Researcher: A proline in one of the target's loops sits surrounded by binder side chains. The target is a cupin 2 conserved barrel domain protein from the TACK group, possibly just one domain of it, and the design is a three-helix minibinder of 63 residues.

Target: MPALIRDVSSIDFSDVPGTRGAQIKWLISPKDGAPNFAMRLIRIEAGGEIPEHSHPWEHEIFILKGSGRIRVNETVYEVSEGNAILVPPDVPHEYHADTEMLFLCLIPNSGVPPEYR

Starting binder: NSEEARRERRYQRQFEVLKGKESREAAERFLRTAAARGLDVSLDDVTPEQKRALMEILNEYLQ

Predicted complex (target, then binder):
């Protein structure tokens, strides 16, 4: 099977419902034949937020640009470029961008909504 | 301060952000998805039970 090479600039951001200023690009997903996890690029505008939520899958996150805060359970972590972050399954979490934030986010395929599979 | 009360406050906050102007187009897409799953509601006319069900679906799309 051939490799998939994709320029991120060829994919448009879509607004994430229920957020303030968050957008998503699906870089690699089950539609591409990825068998285990999807790679997404998330942008949160300066001062934006993704409100508290939880789900039965984890996030593996790498911050590419910017700074902000992530709350996991009751603990607030300041995060910035170069940070690798594990958000465990089934814990409440939320994001607040202090500057524009850009990060990679991997989720297992079990967390991909049906219409994106 | 119960877990249920905390979850209800969280759902209310999520619901308010979903209704905001910044989310309008994405909210419309999301509502079509919810309708396809059997929850066909208007954001302006939901019962408390429908709101809870809607937010449970929304949590699949929040990051």
């Amino acid at each position: 099977m051939p490799a998939l090479i994709r320029d991120v600039s060829s994919i448009d951001f879509s607004d994430v419902p229920g957020t303030r200023g968050a957008q998503i690009k699906w870089l690699i997903s089950p539609k591409d034949g990825a068998p285990n996890f999807a790679m997404r690029l998330i942008r949160i505008e300066a001062g934006g937020e993704i409100p508290e939520h939880s789900h039965p899958w984890e996030h593996e996150i790498f911050i590419l640009k910017g700074s902000g805060r992530i709350r996991v359970n009751e603990t607030v972590y300041e995060v910035s470029e170069g940070n690798a972050i594990l958000v465990p399954p089934d814990v409440p979490h939320e994001y607040h961008a202090d500057t524009e934030m850009l990060f990679l986010c991997l989720i297992p395929n079990s967390g991909v909504p049906p219409e994106y599979r | 301060n119960s877990e249920e009360a905390r979850r209800e406050r969280r759902y209310q906050r999520q619901f308010e952000v979903l209704k905001g102007k910044e989310s309008r187009e994405a909210a419309e897409r999301f509502l079509r998805t919810a309708a396809a799953r059997g929850l066909d509601v208007s954001l302006d006319d939901v019962t408390p039970e429908q709101k809870r069900a809607l937010m449970e679906i929304l949590n699949e799309y929040l990051q």

Modeller: That is the target's Pro17. Nearby, the binder's tail reaches the target's His53, His59 and His93. The structures here are computed, so every effect on binding is a prediction too. Each mutant is compared with the parent, the best design so far.

Researcher: Take R29K, E60R and L62Y. The binder's Arg29 hydrogen-bonds to the backbone of target Asp15, Glu60 rests on target Trp57, and Leu62 meets target Gly18, Ile50 and His53. Does this weaken or strengthen binding?

Modeller: It weakens predicted binding, and the mutant has no reliable placement. Tyrosine may be too bulky for the tail, but the shortened side chain at 29 and the reversed charge at 60 could also contribute.

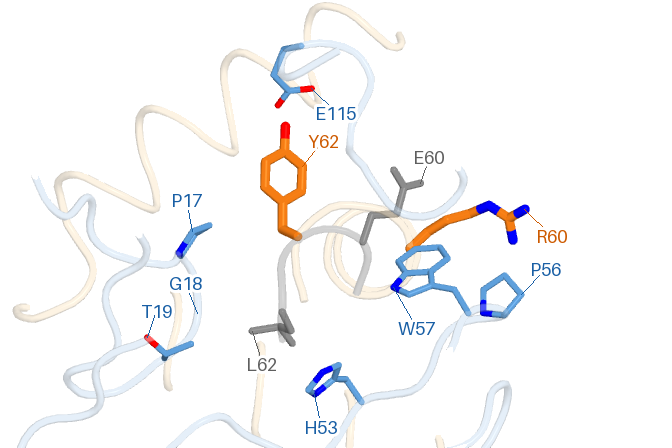
L62Y and E60R overlaid on the parent's pose near target His53 and Trp57, with old side chains gray, new ones orange and target residues blue. Dashes in these pictures mark polar contacts in a single prediction; the description keeps to bonds found in a majority of the models.

Researcher: Now R10H, N59D and Y61S. Arg10 forms a salt bridge with target Glu52, and Asn59 touches target His53 and hydrogen-bonds to the Ser54 backbone. Tyr61 lies against the target's Pro17, Pro113 and Glu115, hydrogen-bonding to the last. Is binding unchanged?

Modeller: No, predicted binding falls sharply, with no dependable pose. Serine gives up a broad aromatic surface and aspartate loses the amide's hydrogen-bond donor, though the three effects can't be separated.

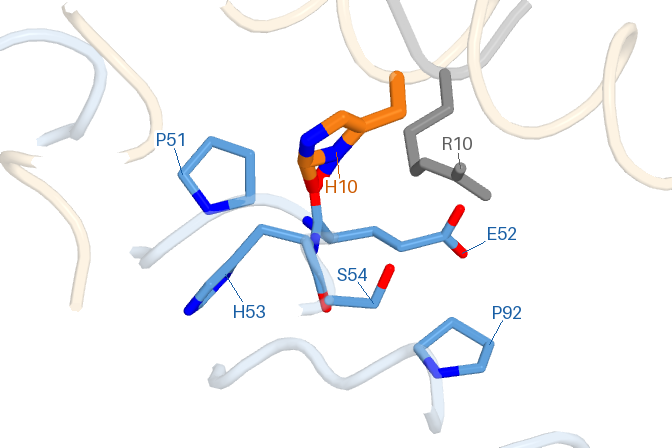
R10H beside target Glu52 and His53.

Researcher: L18A comes with R29K. The binder's Leu18 covers the target's Pro17 and Gly18, while Arg29 holds the Asp15 backbone. Does this mutant bind less well than the parent?

Modeller: Yes, far less well in the prediction, and its position is uncertain. Alanine probably leaves that loop uncovered, and lysine may not reproduce arginine's hydrogen bond.

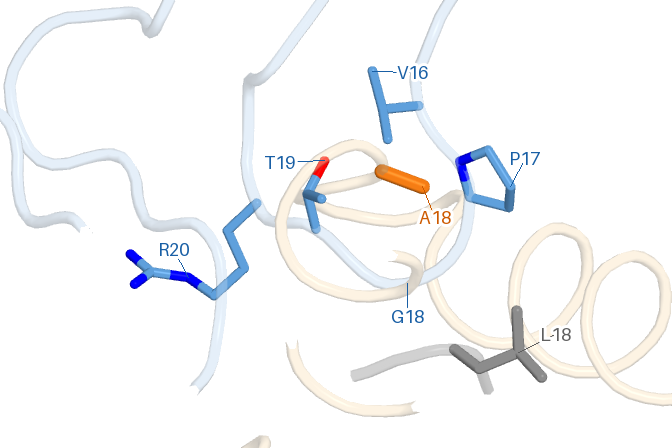
L18A overlaid on the parent's pose near target Pro17 and Gly18.

Researcher: L18E, L58E and L62M replace leucines around the same loop. Leu18 and Leu58 both touch target Pro17, and Leu62 touches target Gly18, Ile50 and His53. Weaker or stronger?

Modeller: Much weaker, as modelled, with no clear docking. Carboxylates are costly to bury against a proline ring, which could explain the loss whatever methionine does.

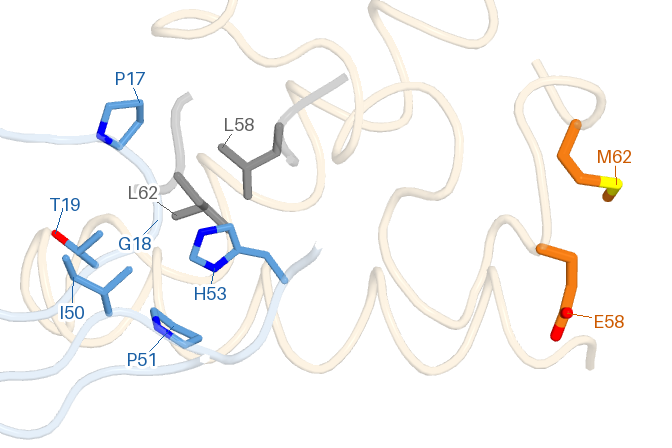
L62M and L58E overlaid on the parent's pose near target Pro17, Ile50 and His53.

Researcher: Does E22S alone leave binding unchanged? Glu22 sits in the loop after the binder's first helix and only grazes target Asp15.

Modeller: No, expected binding drops steeply and the pose becomes unreliable. Such a faint contact doesn't explain that.

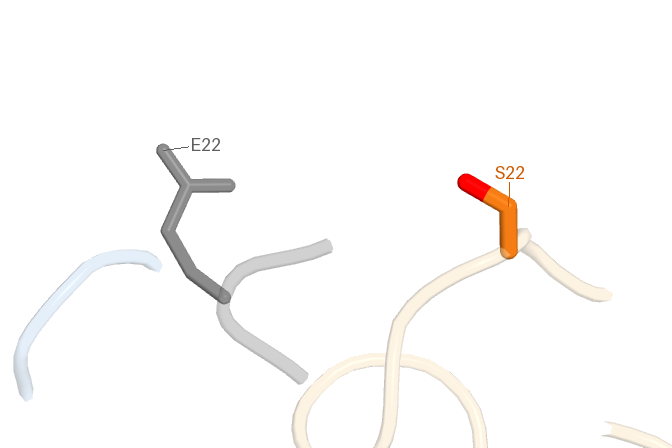
E22S overlaid on the parent's pose, with no target residue close enough to draw.

Researcher: Consider L18R with A26V. Leu18 lies over target Pro17 and Gly18, and Ala26, in the second helix, fits against target Asp15 and Pro17. Does the mutant bind less well?

Modeller: Yes, it is predicted to bind much less well, without a settled position. Arginine brings charge to a nonpolar contact, and branched valine may crowd a space that suits alanine.

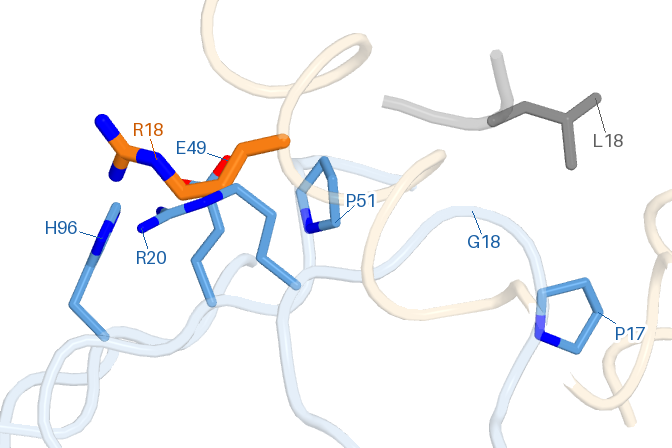
L18R overlaid on the parent's pose near target Pro17, Gly18 and Arg20.

Researcher: What about F30E and L62E? Phe30 leans on target Pro17, and Leu62 nestles by target Gly18, Ile50 and His53. Do they weaken or strengthen binding?

Modeller: They greatly weaken predicted binding, and no trustworthy complex emerges. Both trade hydrophobic surface for a charge that probably prefers water.

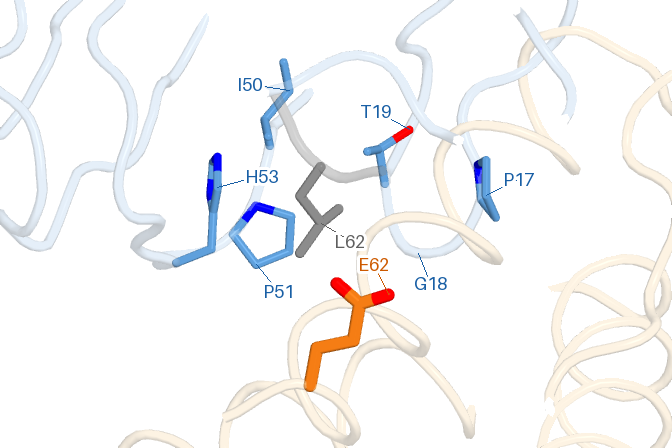
L62E overlaid on the parent's pose near target Gly18, Ile50 and His53.

Researcher: L18H and E60Q alter the side chains lying on the target's Pro17 and Gly18, and on its Trp57, respectively. Does binding stay the same?

Modeller: No, computed binding goes a long way down, with the placement in doubt. Histidine may be too polar to stand in for leucine, but Leu18 never changes alone in these mutants, so that remains an inference.

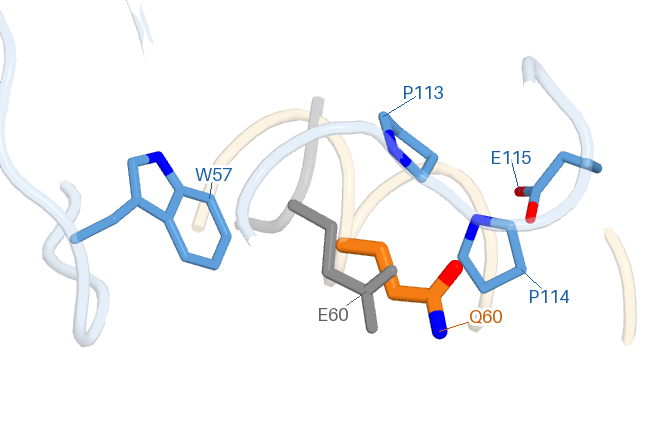
E60Q near target Trp57 and Glu115.

Researcher: Try F30Q, R37Y and N59D. Phe30 contacts target Pro17, Arg37 contacts target Pro114, and Asn59 meets target His53 and the Ser54 backbone. Does this bind less well than the parent?

Modeller: Yes, far less well by prediction, and it finds no convincing pose. Losing the ring against Pro17 is one plausible cause, and putting a negative charge at 59 is another.

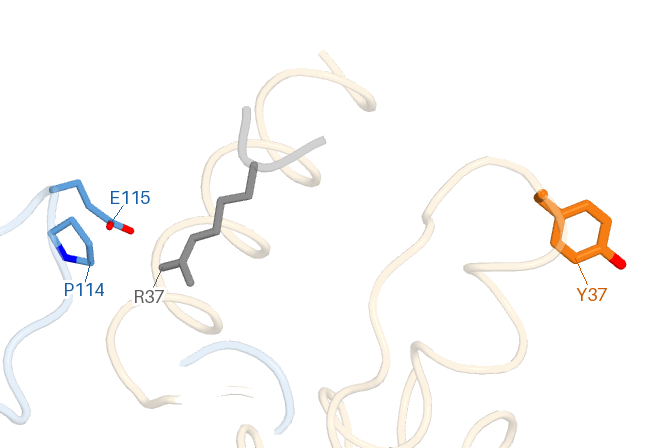
R37Y overlaid on the parent's pose near target Pro114 and Glu115.

Researcher: In the binder's first helix, Val17 touches the target's Gly18, Thr19 and Pro51. Does V17F weaken or strengthen binding?

Modeller: It strengthens predicted binding, and this mutant becomes the parent. Phe17 keeps those contacts and extends to target Arg20 and Glu49, so the ring probably fills space that valine leaves open. The binder's Arg6 also comes near target Arg71, an unfavorable pairing of charges that evidently doesn't cancel the gain.

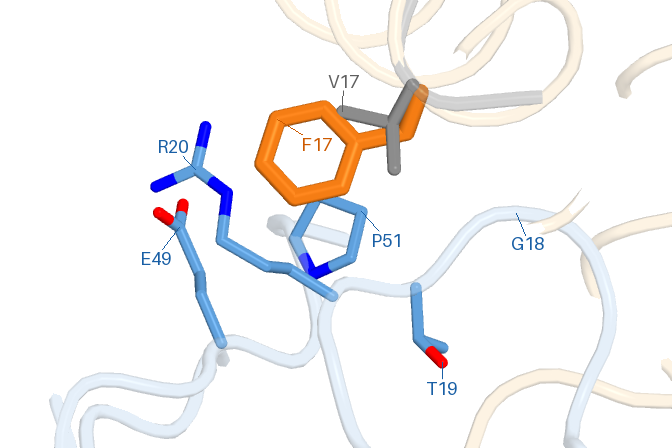
V17F among target Gly18, Thr19, Arg20, Glu49 and Pro51.

Researcher: Does N59F leave binding unchanged? Asn59, in the third helix, sits against target His53 and hydrogen-bonds to the Ser54 backbone.

Modeller: No, modelled binding falls heavily and the pose is lost. Phenylalanine has no side-chain group for that hydrogen bond and may also be too large. A need for the amide would fit the mutants carrying aspartate here as well.

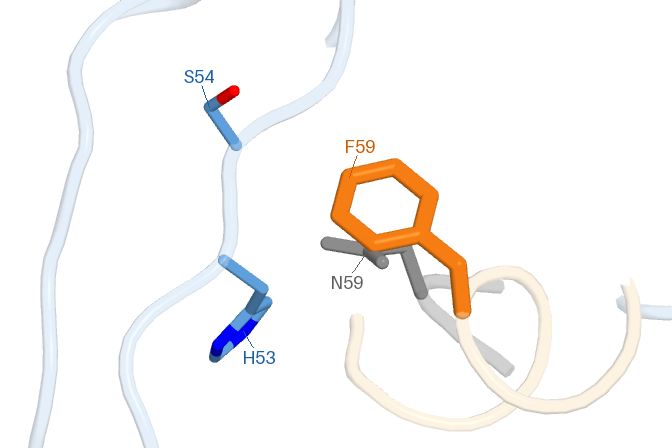
N59F beside target His53 and Ser54.

Researcher: L58V and L62K change the leucine on target Pro17 and the one by target Gly18, Ile50 and His53. Does the mutant bind less well?

Modeller: Yes, it is expected to bind much less well and can't be placed reliably. Valine is shorter and less suited to a helix, while lysine may bury a charge.

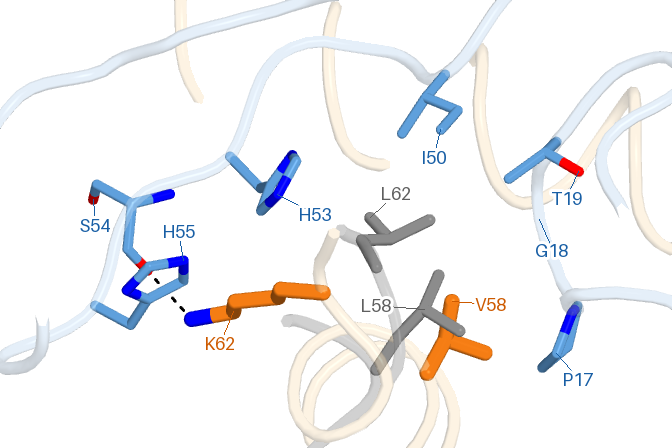
L62K and L58V near target Pro17, Ile50 and His53.

Researcher: Take F17I, L18D and E22V. The binder's Phe17 spans target Gly18, Thr19, Arg20, Glu49 and Pro51, Leu18 covers target Pro17 and Gly18, and Glu22 now brushes target Arg20 and Gly21. Weaker or stronger?

Modeller: Far weaker in the prediction, with no dependable arrangement. Isoleucine probably gives up the ring's reach and aspartate is a poor partner for proline, but neither is isolated.

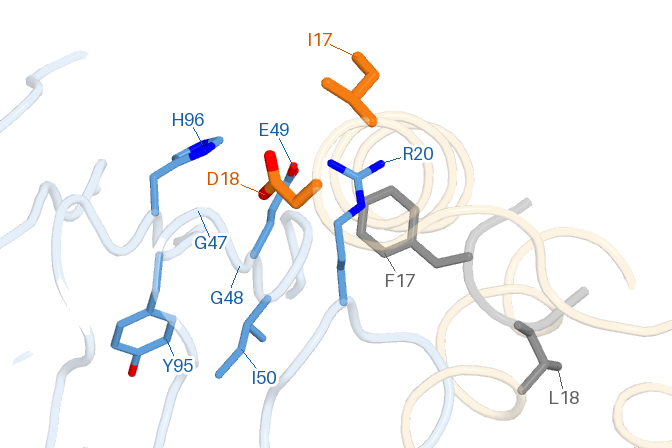
F17I and L18D overlaid on the parent's pose near target Arg20, Glu49 and Ile50.

Researcher: Is binding unchanged with L62Q alone? Leu62 still lies against target Gly18, Ile50 and His53.

Modeller: No, predicted binding plunges and the placement is unclear. Glutamine is uncharged and similar in size, so polarity is the likely problem. The mutants with tyrosine, methionine, glutamate or lysine here also lose, though all carry other substitutions.

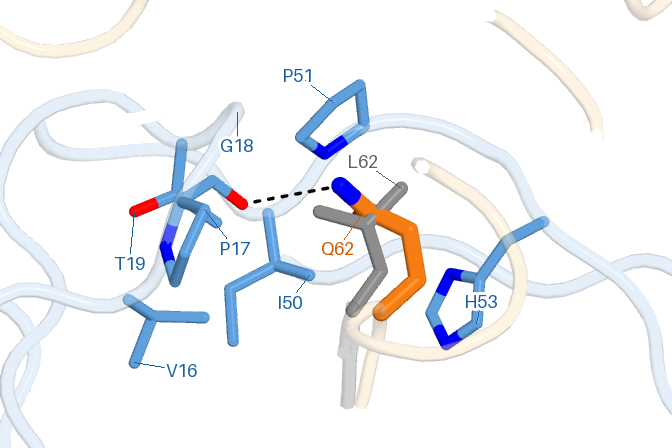
L62Q near target Gly18, Ile50 and His53.

Researcher: Consider R10Y, R13Y and E60M. Arg10 pairs with target Glu52 and touches His53. Arg13 pairs with target Glu49, close to the like-charged Arg20, and Glu60 rests on target Trp57. Does this bind less well than the parent?

Modeller: Yes, far less well as computed, with no credible pose. Both salt bridges are removed, and rigid rings may fit poorly where flexible chains lie. The methionine's part is unknown.

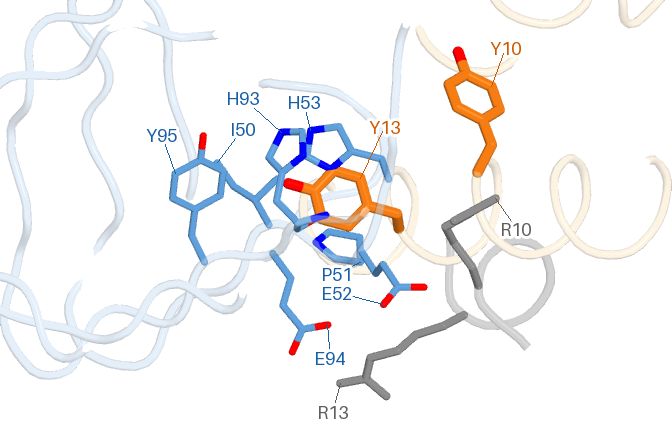
R10Y and R13Y overlaid on the parent's pose near target Pro51, Glu52 and His53.

Researcher: And R10M with Y61F? Arg10 has its salt bridge to target Glu52 and its contact with His53. Tyr61 touches target Pro17 and Pro113 and hydrogen-bonds to Glu115. Do they weaken or strengthen binding?

Modeller: They strengthen modelled binding, so both pass into the parent. Met10 still lies along target Glu52 and His53, while Phe61 sits against target Pro113 and Tyr116. The binder's Thr33 gains contact with target Glu115, and Arg37 leaves target Pro114. Neither substitution can take sole credit, but the salt bridge and hydroxyl look dispensable when a flexible chain and a ring remain.

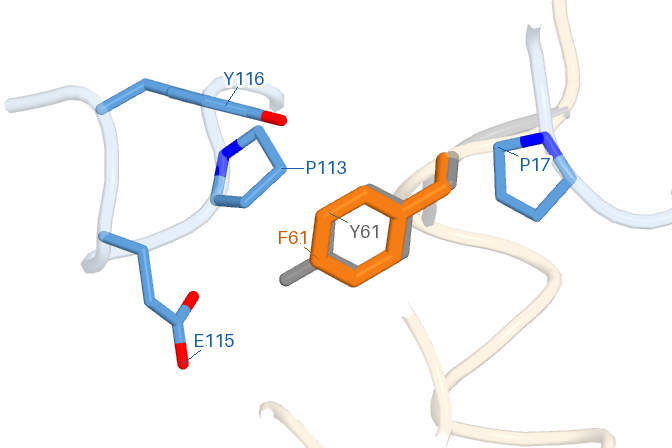
Y61F near target Pro17, Pro113, Glu115 and Tyr116.

Researcher: Do E22S, T33I and K51E together leave binding unchanged? Glu22 skims target Arg20, Thr33 touches target Glu115, and the binder's Lys51 has no consistent partner on the target.

Modeller: No, predicted binding goes up, and all three are kept. Ser22 hydrogen-bonds to the backbone of target Gly18, Ile33 stays against Glu115, and the binder's Glu51 has no steady contact either. The binder's Lys21 now touches target Arg20, and Ser23 hydrogen-bonds to target Asp15. Meanwhile Phe17 lets go of target Arg20, and Leu18 of target Pro17. E22S alone fares very poorly in the starting design, so its effect seems to depend on the other substitutions present.

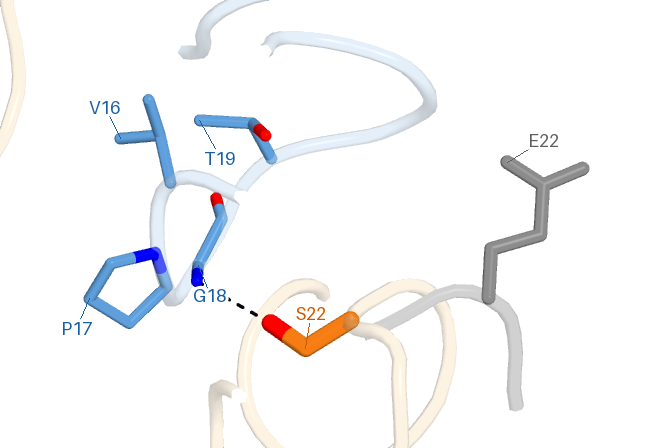
E22S near target Pro17, Gly18 and Thr19, with the previous binder overlaid on the new pose.

Researcher: Which design is best overall?

Modeller: That one, carrying R10M, V17F, E22S, T33I, K51E and Y61F. Its predicted binding is far better than the starting design's, and its interface is modelled with confidence.

Final binder: NSEEARRERMYQRQFEFLKGKSSREAAERFLRIAAARGLDVSLDDVTPEQERALMEILNEFLQ

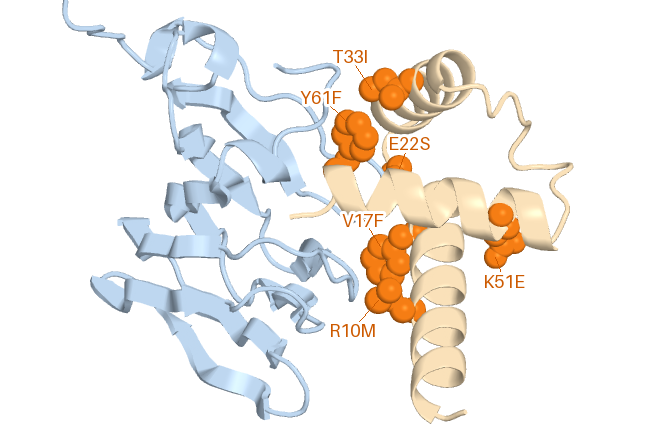
The whole final complex, with the target pale blue, the binder pale orange and the side chains that differ from the start as orange spheres.

Researcher: What does this target want from a binder?

Modeller: The predictions favor nonpolar cover around the target's Pro17 and Gly18, supplied by the binder's Leu18, Ala26, Phe30, Leu58 and Leu62. They also favor phenylalanine at binder position 17, reaching target Glu49 and Pro51. Single substitutions support that ring, the leucine at 62 and the asparagine at 59, which bonds to the target's Ser54 backbone.

Evidence from combined substitutions favors a ring at 61 against target Pro113 and Tyr116, a flexible chain at 10 along Glu52 and His53, and serine at 22 only in the final design's context. In that design, the binder's Arg6, Arg13 and Arg37 pair with target glutamates, and the backbone of Gln63 bonds to the target's His53, His59, His93 and Tyr95, though none of these is varied alone.

The predictions argue against polar or charged side chains at binder positions 18, 30, 58 and 62, against shrinking the rings at 17 and 61, and against replacing the amide at 59.